# Refining a minibinder against a histidine kinase

The target is a histidine kinase from unclassified Deltaproteobacteria.

Target sequence: MVDSLDVIIVDDDPVVCNVIAMMIKLFYSWGQVYTFTKAEEAVSFCRKRKSSLAIFVLDVFLEEETGFGFLEAIVDRYPLAYQDTIIVTGNVSEDVINMCVASNITYLIEKPIRPYTLQMAVRAIVAKYIKFAKKILQDPVLAKSIDAF

Starting minibinder: NKRAAIRLAFRILAVILNILKKEVEENGDDEEVEMAEEAAEAFDKFDEEKLEELLDDEDIDDEEFEERIAELADDPNFQIFLKFLRYRLRKQ

This is the structural model for those sequences.
């Protein structure tokens, strides 16, 4: 079965969830967009999906855990979770930056979220997938291509 | 773990096929749409009939697994899928 690349949004504020979802739906056609205001519900949903790939858009500060804690709860099922995550925050601090660097998260956006900034981050993640396909066509050893991600 | 890496690679390829198929549906001509549909059907058959069975076979060792994976490169459905990828991802 051909897999969709769904977008999973987790933010305590349902208005923020809806705004992010609307921004993504304006340009994104390669999967469904899901929103969650509770991290535990998002974890349960992610663990029940057949697919092991998704784009995550995560608030740093959630009610009972962080967006980083959410990622730790699902990384066993989503091997690329950290590389496919866009962190959003109301306040970019040295602690948030250090956590992103330590986790190999490249995409950090300060609220209020500008639509083209979010679009560029999502497109960059998709472009990584396309680059992987190009490497597979050039490299006869399939397993070596996975390390290029 | 070799099995996990290959499973991930093919899940990534499935996503890429979906992306390219949707681009063709929006921007391609009828012939390109038919090619994309054929590639998607071929990949699904390959995945279900060959790849999932091999990845779920816990009774074979890593050397046999690598041999079986290499043999799948000649699968007609996998080749149809690769033909579409080569077509869409060639430099412009």
């Amino acid at each position: 079965m051909v897999d969709s690349l769904d977008v999973i949004i987790v933010d305590d504020d349902p208005v923020v969830c809806n705004v992010i979802a609307m921004m993504i739906k304006l340009f994104y056609s390669w999967g469904q967009v899901y929103t969650f205001t509770k991290a535990e519900e998002a974890v349960s949903f992610c663990r029940k999906r057949k697919s092991s790939l998704a784009i995550f858009v995560l608030d740093v500060f959630l009610e009972e855990e962080t967006g980083f804690g959410f990622l730790e709860a699902i990384v066993d099922r989503y091997p690329l979770a950290y590389q496919d995550t866009i962190i959003v925050t109301g306040n970019v601090s040295e602690d948030v930056i250090n956590m992103c660097v330590a986790s190999n998260i490249t995409y950090l956006i300060e609220k209020p979220i500008r639509p083209y900034t979010l679009q560029m981050a999502v497109r960059a993640i998709v472009a990584k997938y396309i680059k992987f396909a190009k490497k597979i066509l050039q490299d006869p050893v399939l397993a070596k291509s996975i390390d290029a991600f | 773990n070799k099995r996990a890496a290959i499973r991930l690679a093919f899940r990534i390829l499935a996503v890429i096929l979906n992306i390219l198929k949707k681009e063709v549906e929006e921007n391609g001509d009828d012939e390109e749409v038919e090619m994309a549909e054929e590639a998607a059907e071929a990949f699904d058959k390959f995945d279900e009939e060959k790849l999932e069975e091999l990845l779920d076979d816990e009774d074979i060792d890593d050397e046999e697994f690598e041999e079986r994976i290499a043999e799948l490169a000649d699968d007609p459905n996998f080749q149809i899928f690769l033909k579409f990828l080569r077509y869409r991802l060639r430099k412009q």

Every complex described here is a computed model, and every binding outcome is predicted rather than measured.

## Helix 1 and the surface around target Tyr129 and Trp30

The first step is I12T/K22L. In the starting design, binder Ile12 lies against target Leu80, Tyr129 and Phe132, while binder Lys22 rests on target Trp30 and hydrogen-bonds to the Ser29 backbone. The pair is predicted to weaken binding greatly. In a shifted pose, Thr12 trades target Leu80 for Phe149, and both position 22 and binder Asn18 lose their hydrogen bonds. Those losses may be responsible, as may a hydroxyl placed among aromatic rings.

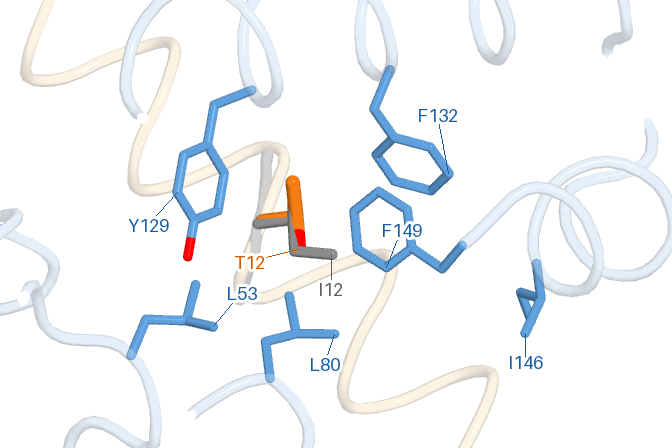
I12T near target Leu80, Tyr129, Phe132 and Phe149, with the old side chain gray, the new one orange and target residues blue. Throughout, dashed lines are the polar contacts of just the one model drawn; only those that persist from model to model count as bonds in the text.

Next comes V15L/I19E, where binder Val15 touches target Leu5, Leu53 and Tyr129, and binder Ile19 touches target Trp30. Predicted binding is reduced. The pose moves, Leu15 leaves Tyr129 for target Asp3 and Ser4, and Glu19 hydrogen-bonds to target Ser29. That bond probably cannot repay the disturbed packing or the cost of a charge against the tryptophan.

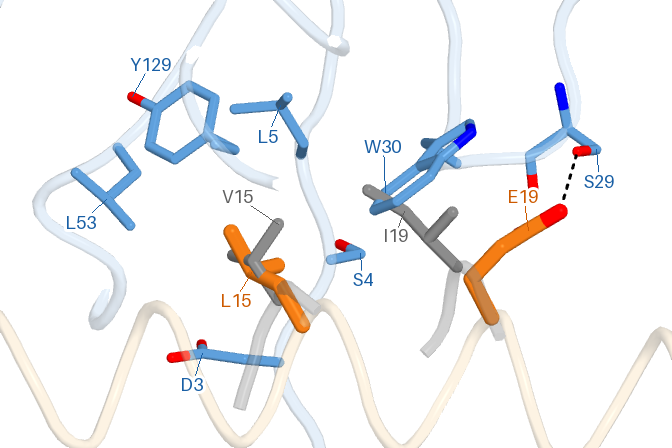
V15L/I19E with target Leu5, Ser29, Trp30, Leu53 and Tyr129.

L8Q/F10Y/A73M changes binder Leu8, which touches target Pro79, and two residues without a steady partner, Phe10 and helix 3's Ala73. Predicted binding is essentially unchanged, so the starting design remains the current lead. Gln8 meets target Leu80, Tyr10 stays free, and Met73 reaches target Leu142 and Ser145, without any net benefit.

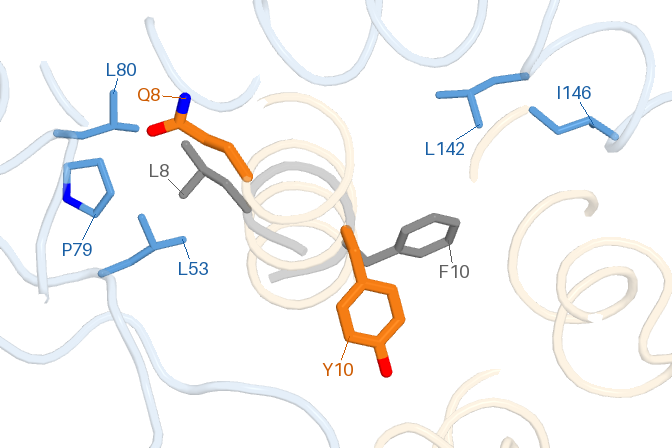
L8Q and F10Y with target Leu53, Pro79, Leu80 and Leu142.

In I16L/D47F, binder Ile16 starts out against target Tyr129 and Ala133, while Asp47 in helix 2 makes no lasting contact. This step is predicted to weaken binding. Leu16 keeps only Ala133, and Phe47 finds no partner. A beta-branched side chain may fit position 16 better, though the second swap could contribute.

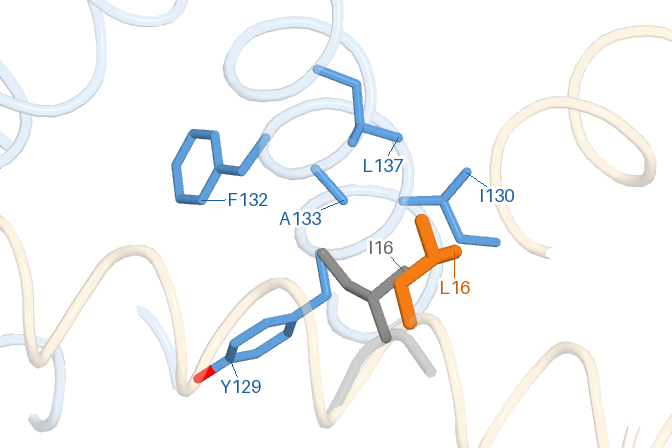
I16L beside target Tyr129, Ile130 and Ala133.

L13M/L17N/L82R replaces three binder leucines: Leu13 on target Ile136, Leu17 on target Val2, and helix 4's Leu82, which grazes target Leu137. Predicted binding falls sharply. Met13 retains Ile136 and Arg82 hydrogen-bonds to the Leu137 backbone, but Asn17 lets go of the target. Losing hydrophobic side chains plausibly costs packing at the interface or within the binder.

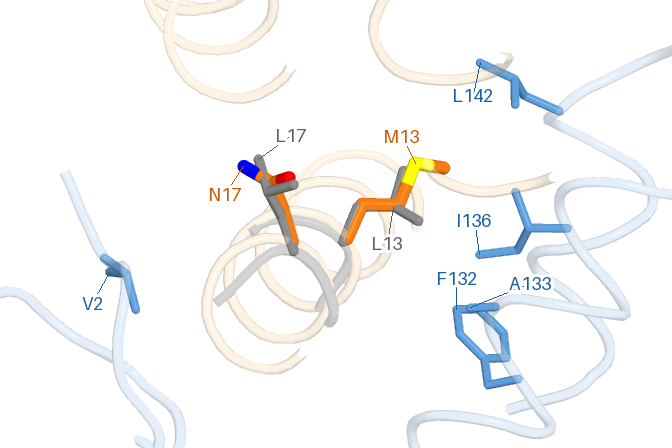
L13M and L17N with target Val2 and Ile136.

## The edge near target Ser52

R11Q alters a binder arginine in helix 1 that only brushes target Asp3, Ser52 and Leu53. The swap is predicted to strengthen binding, and this design becomes the current lead. Gln11 hydrogen-bonds to Ser52 and lies against target Met1 and Leu53. The pose also shifts, bringing binder Ala5 and Ala9 onto target Ile146. A shorter, neutral side chain seems to let the helix settle more snugly.

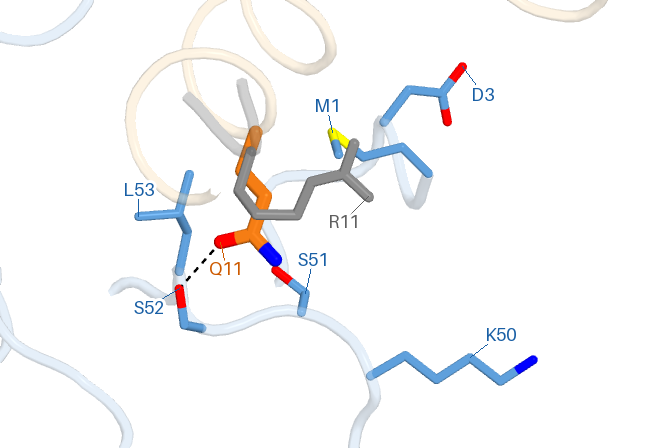
R11Q among target Met1, Asp3, Ser52 and Leu53.

## Helix 4 against target Ala133 and Leu137

With Gln11 in place, the next step is N18D/L89Y. Binder Asn18 hydrogen-bonds to the backbone of target Asp3, and binder Leu89 covers target Ala133 and Lys134. Predicted binding is much reduced. Asp18 loses the hydrogen bond and puts a negative charge beside Asp3, a likely repulsion. Tyr89 spreads onto target Ile130 and Leu137 while binder Leu13 loses Ala133 and Leu137, so crowding may also matter.

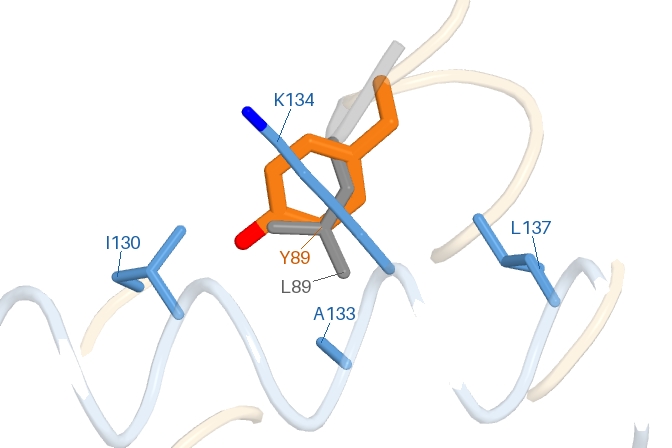
L89Y with target Ile130, Ala133, Lys134 and Leu137.

L85Y enlarges binder Leu85, which sits against target Leu137. On its own, it is predicted to weaken binding severely. Tyr85 adds target Ala133, but binder Phe10, Ile12 and Leu13 each lose a contact. The ring apparently gains its place at helix 1's expense.

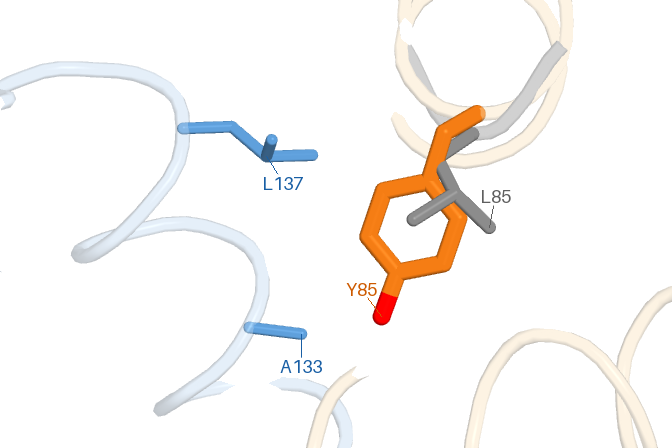
L85Y against target Ala133 and Leu137.

## Helices 1 and 3 around target Ile136 and Pro140

L17F/A73L involves two binder residues with no steady target contact in the current lead. Predicted binding is improved, and both swaps are carried forward. Leu73 reaches target Pro140, while Phe17 stays off the target. Extending the hydrophobic rim is a reasonable explanation, but methionine at 73 brings no gain in its earlier combination, and Phe17 may act indirectly.

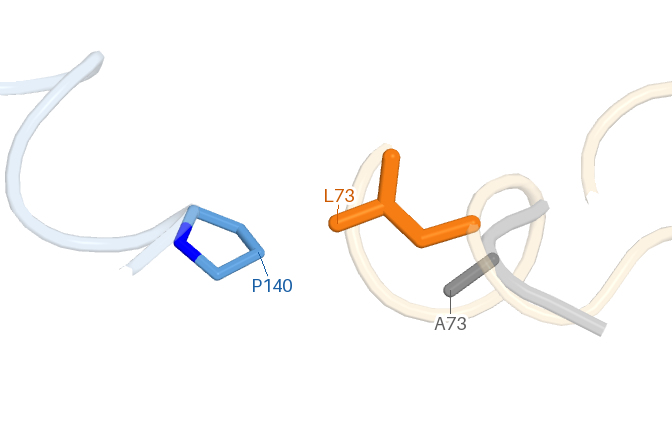
A73L next to target Pro140.

A9S/I16V/D74K follows. Binder Ala9 touches target Ile136 and Ile146, binder Ile16 touches target Tyr129, Ile130 and Ala133, and binder Asp74 has no regular partner. Together the swaps are predicted to strengthen binding, and all three join the current lead. Val16 keeps the same neighbors, Ser9 keeps only Ile136, and Lys74 remains free. Elsewhere, binder Lys22 regains target Trp30 and binder Gln92 reaches Ile130, although other contacts disappear. The smaller, still beta-branched valine may seat better, but its contribution is not isolated.

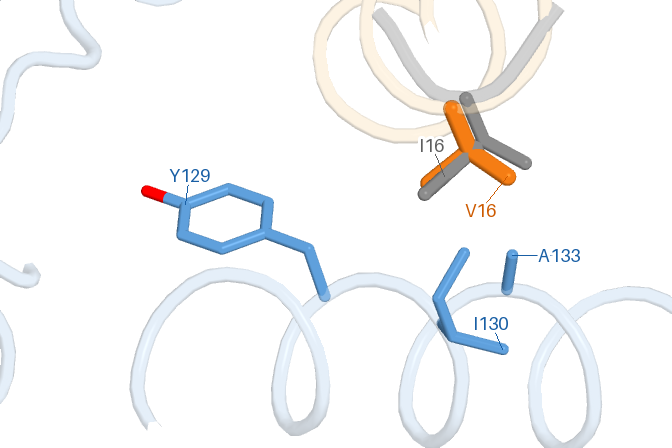
I16V facing target Tyr129, Ile130 and Ala133.

## Binder Leu85, Leu89 and the adjoining helix 1 face

S9D/L85M changes binder Ser9, on target Ile136, and binder Leu85, on target Leu137. Predicted binding holds about level, and neither swap is kept. Asp9 still touches Ile136, while Met85 only skims Leu137. Position 9 seems to tolerate polarity, and a flexible nonpolar chain may be adequate at 85.

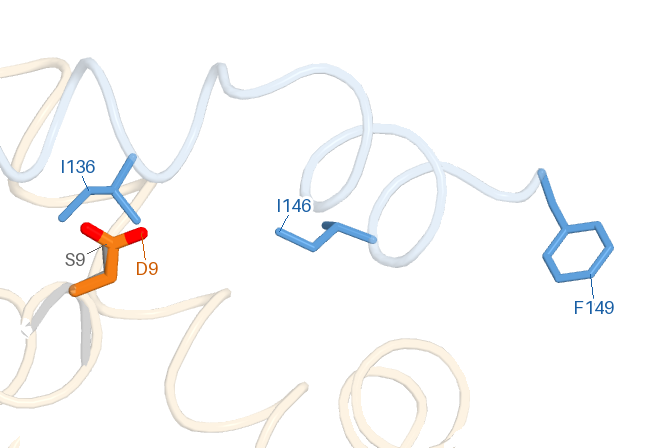
S9D with target Ile136, Ile146 and Phe149.

V16I/L85A restores isoleucine where binder Val16 meets target Tyr129, Ile130 and Ala133, and trims the leucine facing target Leu137. The result is weaker predicted binding. Ile16 exchanges Tyr129 for target Trp30, and binder Leu13, Val15 and Lys22 each drop a contact. Ala85 still touches Leu137 but presumably buries less of it, so either swap could be responsible.

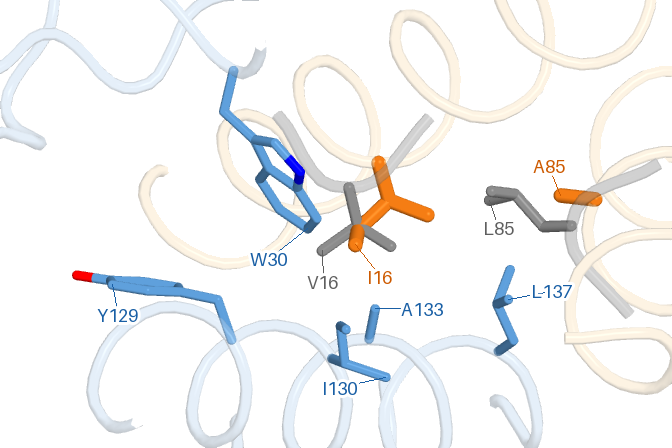
V16I/L85A with target Trp30, Tyr129, Ile130, Ala133 and Leu137.

L85E/L89K puts charges where binder Leu85 covers target Leu137 and binder Leu89 covers target Ala133 and Lys134. Predicted binding drops steeply. Glu85 forms a salt bridge with Lys134 but leaves Leu137, and Lys89 has no stable contact. An ion pair appears to be a poor substitute for this nonpolar packing.

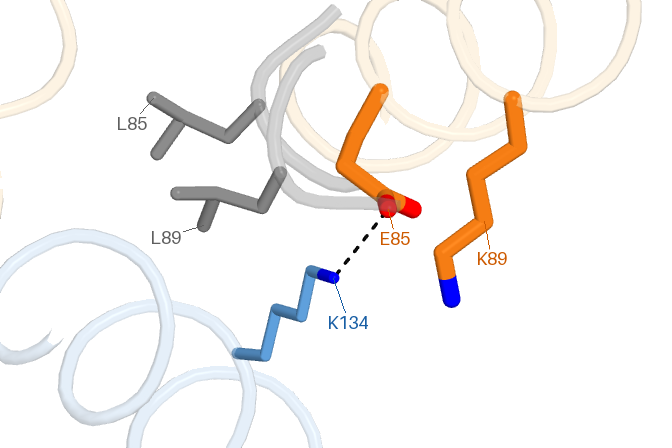
L85E/L89K near target Lys134, with the old binder superimposed on the new pose.

In I19V/L89Q, binder Ile19 begins against target Trp30 and Val126, and binder Leu89 against target Ala133 and Lys134. This combination is predicted to weaken binding. Val19 retains both partners, whereas Gln89 loses Ala133 and binder Gln92 leaves target Ile130. Polarity at 89 is the likelier cause, though valine also offers less surface at 19.

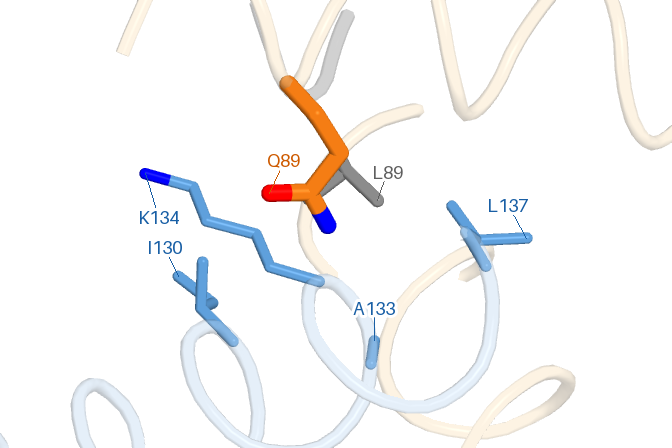
L89Q with target Ile130, Ala133, Lys134 and Leu137.

L8M/D47E/L85K spans three helices. Binder Leu8 lies on target Leu53 and Leu80, binder Asp47 now hydrogen-bonds to the backbone of target Met1, and binder Leu85 meets target Leu137. Predicted binding is greatly reduced. Met8 trades Leu80 for target Pro79, and Glu47 preserves the hydrogen bond. Lys85 stays against Leu137, but binder Leu89 loses target Ala133. A charge on this hydrophobic patch is again a plausible cause, although the other swaps cannot be excluded.

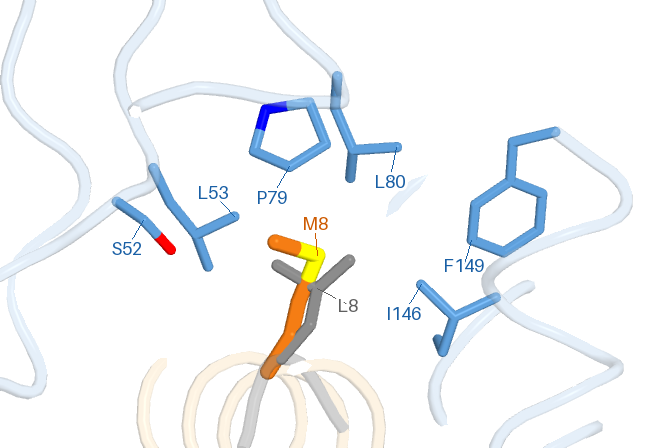
L8M among target Leu53, Pro79 and Leu80.

## The whole interface

The best design carries A9S/R11Q/I16V/L17F/A73L/D74K, and its predicted binding is far stronger than that of the starting design, with a confidently modeled interface.

Final minibinder: NKRAAIRLSFQILAVVFNILKKEVEENGDDEEVEMAEEAAEAFDKFDEEKLEELLDDEDIDDEEFEERIAELLKDPNFQIFLKFLRYRLRKQ

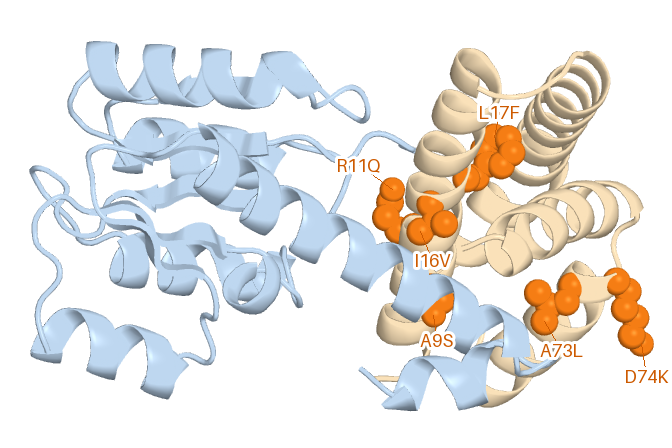
The final complex, with the target pale blue, the binder pale orange and side chains that differ from the start as orange spheres.

The predictions favor a largely aliphatic face on binder helix 1. Ile12 lies among target Tyr129, Phe132, Ile136 and Phe149, Leu13 beside target Ala133 and Leu137, Val15 against target Leu5, and Ile19 over target Trp30 and Val126. Position 16 appears to suit a compact, beta-branched residue. Along the edge, the models prefer neutral amides: glutamine over arginine at 11, the only gain traced to a single swap, and probably asparagine at 18, bonded to the backbone of target Asp3. Binder Lys22 on target Trp30 and binder Asp47 on target Met1 round out this border.

On the flank, the predictions favor binder leucines at 85 and 89 against target Ala133, Lys134 and Leu137, and possibly another at 73, which ends up on target Leu142. They argue against tyrosine at 85 and, less certainly because those swaps come in groups, against charges at 85 or 89, polar residues at 12 or 19, and an acid facing target Asp3.